The target was a CsbD-like domain-containing protein from Ramlibacter, or possibly one domain of it. Its site combined helical surfaces with a loop near the C-terminus.

Target sequence: MDQVQQLQRWGAAHGAARDAERQAALEGGDVRKKLQQQARALREQADRMHAEIYGQIGRRAELRPSA

Starting antibody Fv: VH: QVQLQESGPGLVKPSETLSLTCTVSGGSISSIFTLWGWIRQPPGKGLEWIGSIPQYGSAYYNPSLKSRVTISVDTSKNQFSLKMNSMTAADTAVYYCARETYIPSPSDYDSIIIIFDYWGQGTLVTVSS VL: QSALTQPPSVSGAPGQRVAISCTGSSANIGGGYYVHWYQQLPRTAPKLLIYGDSQRASGVPDRFSGSQSGTSASLVITGLQPEDEADYFCQSFDYSLNANVFGTGTKVTVL

Predicted structure:
């Protein structure tokens, strides 16, 4: 997977987490608690994806001989 | 145009905690594909990366400093902050905040470059009794 | 020790060429991590000069050029001018330290 695709996948995961966090904030009671659990899981996933990207980005996917 | 400005005390006593804040203007601290970094420079010496934080989640730290550094973001104030515990004379430096940005490589098809493209003016922190 | 080593100083007369080396290792430049260069004029913050080994930042004159080979990188200034007198730092990422690393810095003096 190229680095542009990795960033785009993380961006989508970040957006999903943000949307879930916003939805939970609109609810109360047990619905809010359930939505907060889902939002935390999505946020943790997005955070893990970004951590993997950060260590890899700024590195050529493959060194090429000069053309 | 994005601008960054450091604020905080210029003098810290040995063993105490440094607390600095960077205010971001001309852009949102919540911008996707950016991180917010702290870099320091002892007088007459080179640059040392302290750490960087995305707008959410966990910061990334220089392992040599990680045990005593915390970086945090306050999105409501468009600010991010540095706390560094157990200051010593060796920590006397100019402290810079900077924006760290992902950009597409202009030369390599599927690659991303990460750079520090905007820097604050820096603030001198002196550690002295 | 710094992960990226630069000569402490280089000098040249106006109009001349100077080159600044940045020597790393297989854990950083040799591992495929891009090299960036920053110019720090006296008593100012660093400013991005070259990124992605060889790309000039906006507004940077074409007398500044960068290159990378093996575990090292080079910044070349041709047509040296008095305003080029500054400190220059290379920067990369080191996967063994899991950190951004800056070079030791080079002072360019215009004679």
């Amino acid at each position: 997977m190229d680095q542009v695709q990795q960033l785009q996948r993380w961006g989508a995961a970040h957006g999903a987490a943000r949307d879930a966090e916003r939805q939970a904030a609109l609810e109360g009671g047990d619905v809010r608690k359930k939505l907060q659990q889902q939002a935390r899981a999505l946020r943790e996933q997005a955070d893990r994806m970004h951590a993997e990207i950060y260590g890899q980005i700024g590195r050529r996917a493959e060194l090429r001989p000069s053309a | 145009q994005v601008q960054l400005q450091e604020s905080g005390p210029g003098l810290v006593k040995p063993s105490e905690t440094l607390s600095l804040t960077c205010t971001v203007s001309g852009g949102s601290i919540s911008s996707i594909f950016t991180l917010w970094g702290w870099i320091r420079q002892p007088p007459g010496k080179g640059l040392e990366w302290i750490g960087s934080i995305p707008q959410y989640g966990s910061a990334y730290y220089n392992p040599s400093l990680k045990s005593r550094v915390t970086i945090s973001v306050d999105t409501s104030k468009n600010q991010f902050s540095l706390k560094m515990n157990s200051m010593t004379a060796a920590d006397t430096a100019v402290y810079y905040c900077a924006r760290e940005t992902y950009i597409p490589s202009p030369s390599d098809y599927d690659s991303i470059i990460i750079i520090f493209d905007y820097w604050g003016q820096g603030t001198l922190v002196t550690v002295s009794s | 020790q710094s992960a990226l080593t630069q000569p402490p100083s280089v000098s040249g007369a106006p109009g001349q060429r100077v080159a600044i080396s940045c020597t790393g290792s297989s854990a950083n430049i040799g591992g495929g991590y891009y090299v960036h260069w920053y110019q720090q004029l006296p008593r100012t913050a660093p400013k991005l000069l070259i990124y992605g080994d060889s790309q000039r930042a906006s507004g940077v004159p074409d007398r500044f050029s960068g290159s990378q080979s093996g575990t090292s990188a080079s910044l070349v200034i041709t047509g040296l001018q008095p305003e080029d007198e500054a400190d220059y730092f290379c920067q990369s990422f080191d996967y063994s330290l899991n950190a951004n690393v800056f070079g030791t810095g080079t002072k360019v003096t215009v004679l």

The target's helices presented Leu7, Trp10, His14 and His50, and the loop contributed Tyr54 through Ala61. Binder residues are marked heavy or light, unmarked residues belong to the target, and numbering is sequential along each chain. All structures and effects on binding were computed, not measured.

The first swap was heavy Phe33Met, in CDR-H1, where the ring had rested against Leu7 and Trp10. It was predicted to make the binder looser than the starting design. Methionine kept Leu7 but lost Trp10, suggesting that the tryptophan was better served by an aromatic partner.

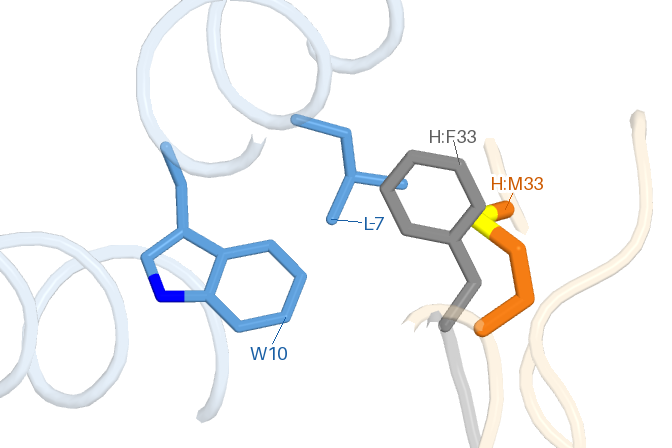
Heavy Phe33Met beside Leu7 and Trp10, with the old side chain gray, the new one orange and target residues blue. These views use one predicted model apiece and draw its polar contacts as dashes; the discussion ignores those that don't recur across predictions.

Light Gly30Thr changed a CDR-L1 residue that only grazed Leu63. Predicted affinity was conserved, and the starting design remained the current lead. Threonine made the same marginal contact.

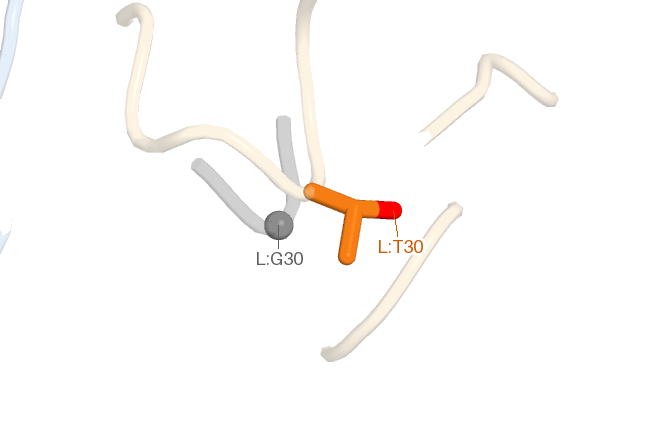
Light Gly30Thr, with no target residue near enough to draw.

Heavy Tyr56Lys replaced a CDR-H2 ring lying against His14 and Arg43. This variant was predicted to bind more strongly, and it became the current lead. Lysine kept only the Arg43 contact, which did not explain the gain, although its positive charge may have suited nearby Glu21 and Asp47.

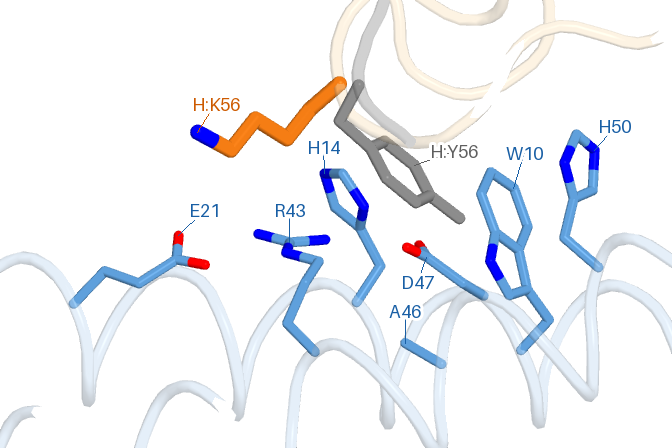
Heavy Tyr56Lys among target residues including His14, Glu21, Arg43 and Asp47.

Heavy Tyr102Leu altered a CDR-H3 residue that touched Leu7 and Ile57 and hydrogen-bonded to His50. The predicted consequence was greatly weakened binding. Leucine retained both hydrophobic contacts but had no hydroxyl for His50, so tyrosine's combination of ring and polar tip probably mattered.

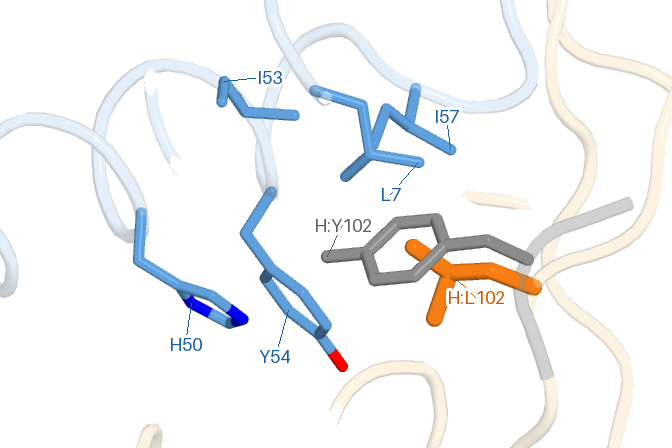
Heavy Tyr102Leu with Leu7, His50, Tyr54 and Ile57.

Heavy Ile32Phe came with heavy Asp110Gln. The isoleucine had contacted Trp10, Gly11 and His14, while the aspartate sat by the like-charged Asp2 and shared a backbone hydrogen bond with Gln3. As modelled, the pair made a looser binder. Glutamine kept that bond without the charge, but phenylalanine touched only His14. Losing Trp10 was a plausible cause, though neither swap was tested alone.

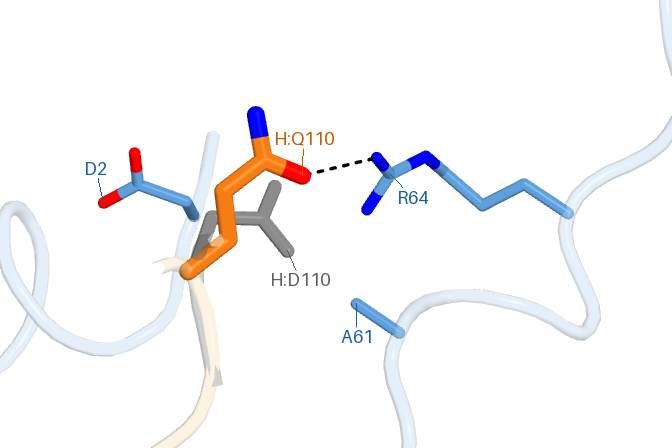
Heavy Asp110Gln with Asp2, Ala61 and Arg64.

Heavy Ile114Val shortened a CDR-H3 side chain touching Tyr54 and Ile57, and light Asn98Lys changed a CDR-L3 residue with no lasting target contact. Together they improved predicted affinity, and both entered the current lead. Valine kept only Ile57, lysine found no stable partner, and light Tyr33 settled against Gly55. These small shifts left the gain unexplained.

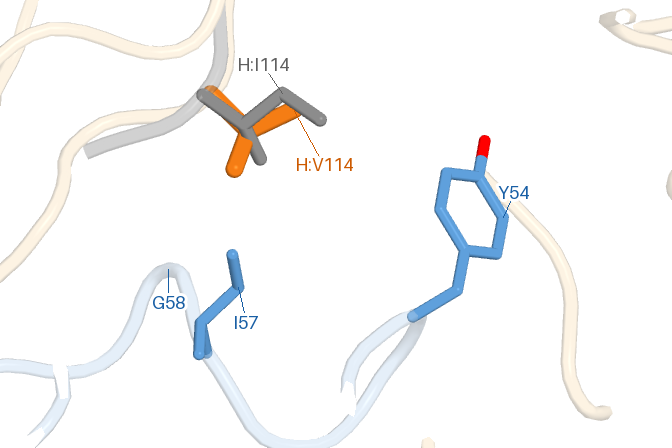
Heavy Ile114Val with Tyr54, Ile57 and Gly58.

Heavy Ser52Arg and heavy Ser111Ile enlarged two serines, the first brushing Tyr54 and the second hydrogen-bonding to the backbone of Arg59 and Ala61. The variant was predicted to bind far less strongly. Arginine bonded to Tyr54, while isoleucine traded the serine's bonds for packing against Gln3 and Ala61. Other heavy residues lost contact with His50 and Tyr54, suggesting that added bulk at either position disturbed the fit.

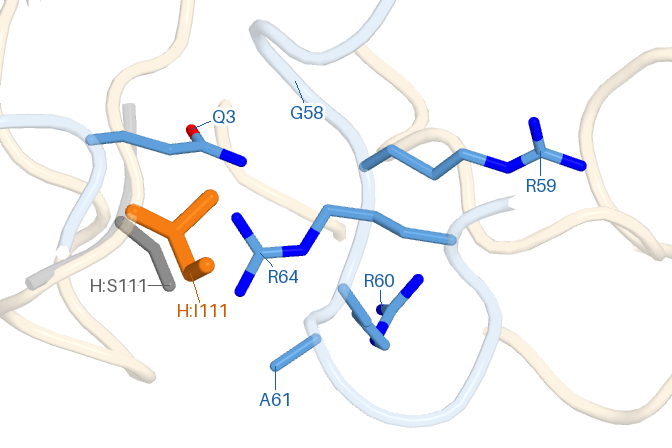
Heavy Ser111Ile with Gln3, Arg59, Arg60 and Ala61.

Heavy Ser111Tyr changed the same loop-binding serine, now alongside heavy Ile112Pro. The isoleucine had nestled among Gln3, Val4, Leu7 and Ile57, with its backbone bonded to Gln3 and Gly58. The computed consequence was much weaker binding. Tyrosine reached Gln6, Gln56 and Arg59, but proline lost Val4, Ile57 and the bond to Gln3. Proline lacks a backbone NH and restricts loop shape, which may have contributed, as may tyrosine's size.

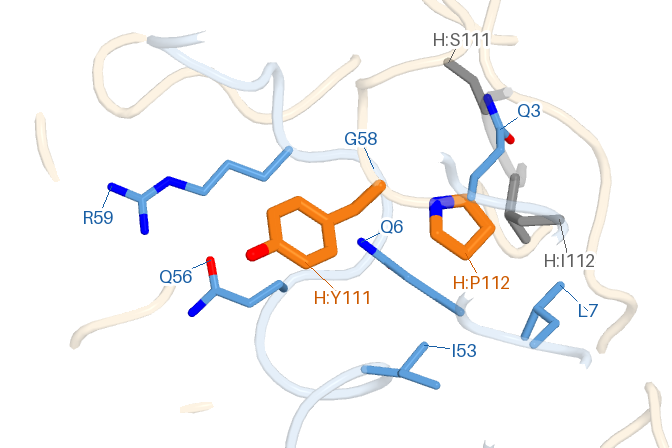
Heavy Ile112Pro and heavy Ser111Tyr with Gln3, Gln6, Leu7, Gln56, Gly58 and Arg59.

Heavy Thr101Gln and heavy Asp108Ser changed a threonine without a regular target partner and an aspartate that skimmed Arg60 and Ala61. They were predicted to make the binder neither tighter nor looser and were not kept. Glutamine stayed unengaged and serine only brushed Ala61, as might be expected of peripheral positions.

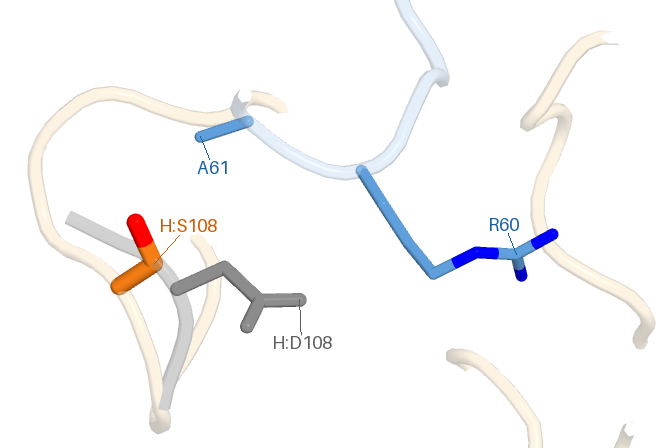
Heavy Asp108Ser with Arg60 and Ala61.

Heavy Pro54Leu was paired with heavy Asp110Gly. The CDR-H2 proline had touched His50, and the aspartate, still beside Asp2 and bonded to Gln3, also formed a salt bridge with Arg64. Predicted affinity improved, and this variant became the current lead. Leucine spanned Trp10 and His50, while glycine made backbone hydrogen bonds with Gln3 and Val4. Added hydrophobic packing, closer backbone pairing and relief of charge repulsion could each have helped.

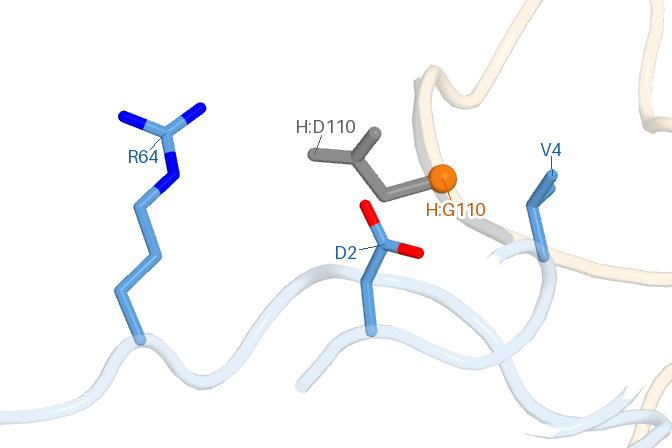
Heavy Asp110Gly with Asp2, Val4 and Arg64.

Heavy Asp108Asn neutralized a side chain that now rested on Ala61. The variant was computed to bind about as strongly as the current lead, which stayed in place. Asparagine gained a hydrogen bond to the Ala61 backbone as heavy Ser111 lost its bonds to the loop, possibly an even trade.

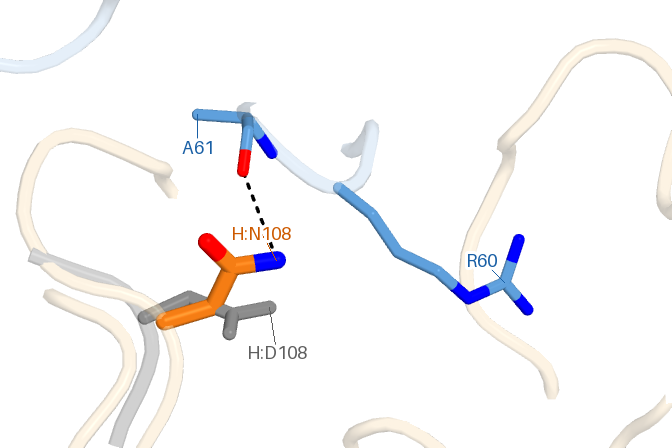
Heavy Asp108Asn with Arg60 and Ala61.

The same heavy Asp108Asn swap was then combined with light Asn100His, at a CDR-L3 position scarcely reaching Tyr54. The predicted consequence was preserved binding, and neither was retained. The new asparagine stayed on Ala61 and histidine hydrogen-bonded to Tyr54, but heavy Ser111 again lost its bonds, perhaps offsetting the new one.

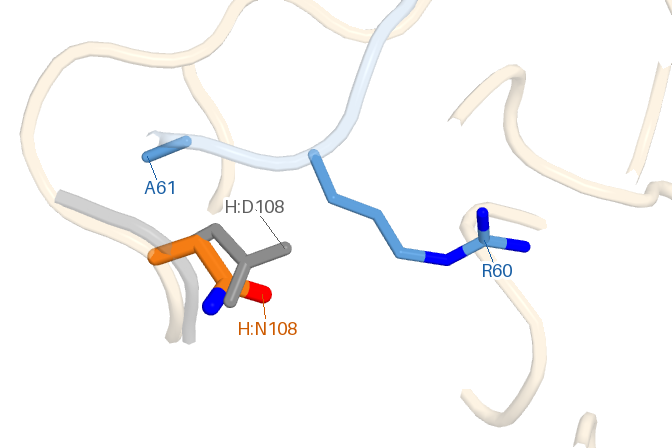
Heavy Asp108Asn in the paired variant, with Arg60 and Ala61.

Light Tyr34Gln and light Asp53Trp both changed partners of Arg60. The CDR-L1 tyrosine had lain along Gly58, Arg59 and Arg60, and the CDR-L2 aspartate had formed a salt bridge with Arg60. The swaps were predicted to make the binder far looser. Glutamine hydrogen-bonded to the Gly58 backbone but lost the ring's packing, and tryptophan touched Arg60 without balancing its charge. Both losses plausibly counted.

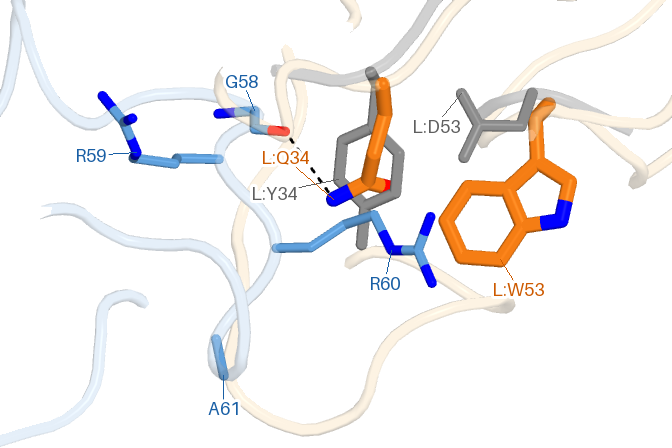
Light Tyr34Gln and light Asp53Trp with Gly58, Arg59, Arg60 and Ala61.

Heavy Tyr109Ser removed a ring that hardly met Ala61, while heavy Ile112Val trimmed the side chain among Gln3, Val4, Leu7 and Ile57. Modelled affinity was conserved, and the current lead was unchanged. Serine remained peripheral, and valine, unlike proline, reproduced the isoleucine's contacts. A branched hydrophobic residue with an ordinary backbone apparently sufficed.

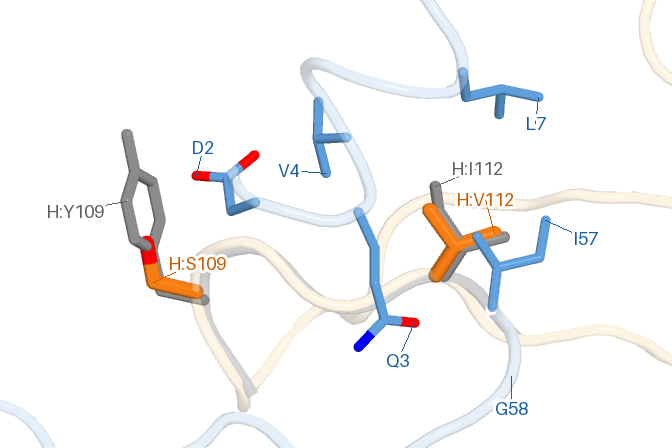
Heavy Ile112Val and heavy Tyr109Ser with Gln3, Val4, Leu7, Ile57 and Gly58.

Light Leu97Asp placed a charge at a CDR-L3 position with no persistent target contact. The variant was predicted to bind about as strongly and was set aside. Aspartate did not engage the target either, which presumably explained the indifference.

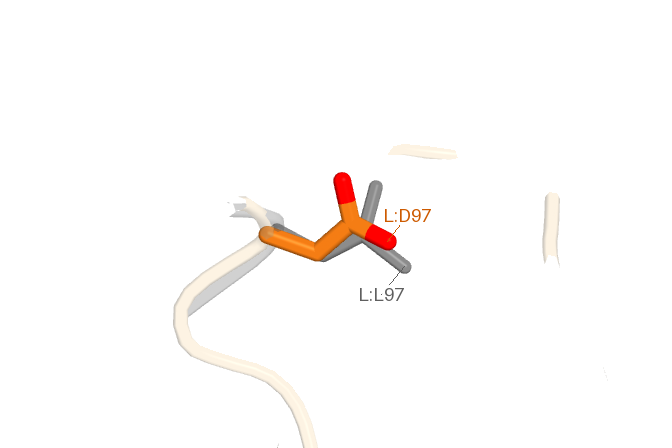
Light Leu97Asp, with no target residue near enough to draw.

Light Tyr34Arg replaced the ring along Gly58, Arg59 and Arg60, this time on its own. The predicted consequence was weakened binding. Arginine bonded to the Gly58 backbone but put a positive charge beside Arg60, and heavy Ser111 and heavy Ile112 lost hydrogen bonds to the loop. Together with the glutamine variant, this suggested a preference for an uncharged aromatic surface.

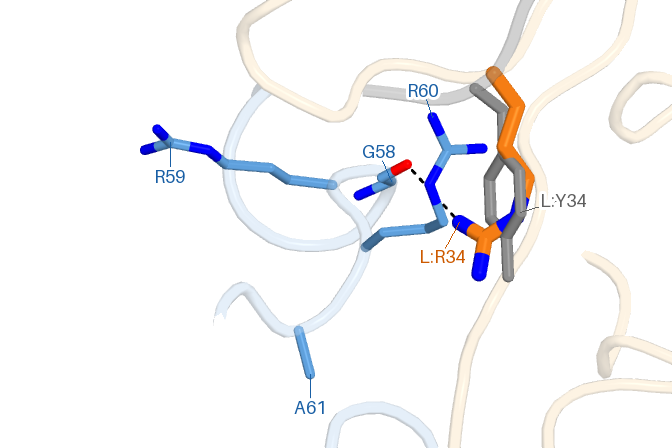
Light Tyr34Arg with Gly58, Arg59, Arg60 and Ala61.

Heavy Gly110Asn added a side chain where glycine had paired its backbone with Gln3 and Val4. As modelled, it left the binder neither tighter nor looser, and it was not adopted. Asparagine kept the Gln3 bond, lost the one to Val4 and hydrogen-bonded to Asp2. Glycine therefore seemed replaceable by a small neutral residue.

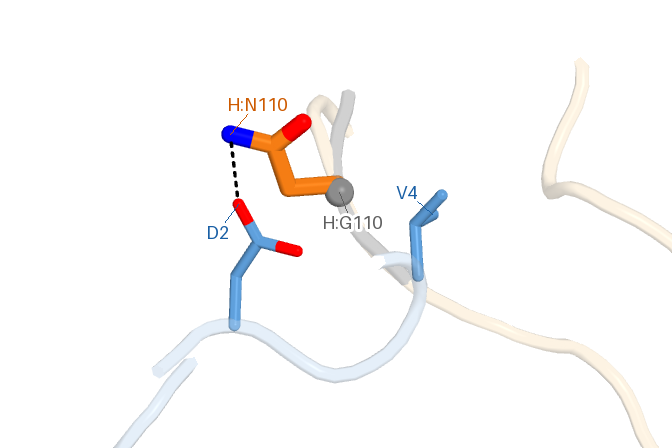
Heavy Gly110Asn with Asp2 and Val4.

The best design overall carried heavy Pro54Leu, heavy Tyr56Lys, heavy Asp110Gly, heavy Ile114Val and light Asn98Lys. It was predicted to bind far better than the start, and its interface was modelled with confidence.

Final sequence: VH: QVQLQESGPGLVKPSETLSLTCTVSGGSISSIFTLWGWIRQPPGKGLEWIGSILQKGSAYYNPSLKSRVTISVDTSKNQFSLKMNSMTAADTAVYYCARETYIPSPSDYGSIIVIFDYWGQGTLVTVSS VL: QSALTQPPSVSGAPGQRVAISCTGSSANIGGGYYVHWYQQLPRTAPKLLIYGDSQRASGVPDRFSGSQSGTSASLVITGLQPEDEADYFCQSFDYSLKANVFGTGTKVTVL

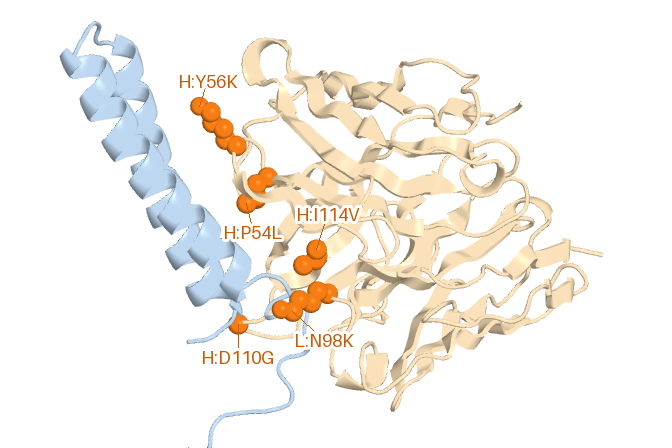
The final complex, with the target pale blue, the binder pale orange and side chains that differ from the start as orange spheres.

Over the helices, the predictions favored hydrophobic cover for Leu7 and Trp10, supplied by heavy Phe33, heavy Ile32 and possibly heavy Leu54. They favored tyrosine at heavy 102 to bond with His50, and isoleucine or valine at heavy 112 to span Val4, Leu7 and Ile57. Lysine was preferred to tyrosine at heavy 56, and glycine or asparagine suited heavy 110 beside the acidic Asp2. Along the loop, the favored arrangement had the ring of light Tyr34 against the target and light Asp53 paired with Arg60.

The changes to avoid, by these predictions, were those that gave up Trp10 packing or heavy Tyr102's bond to His50, or brought positive charge against Arg60. Bulky residues at heavy 52 and heavy 111, proline at heavy 112 and loss of the acid at light 53 also looked unfavorable, though each was seen only in paired swaps.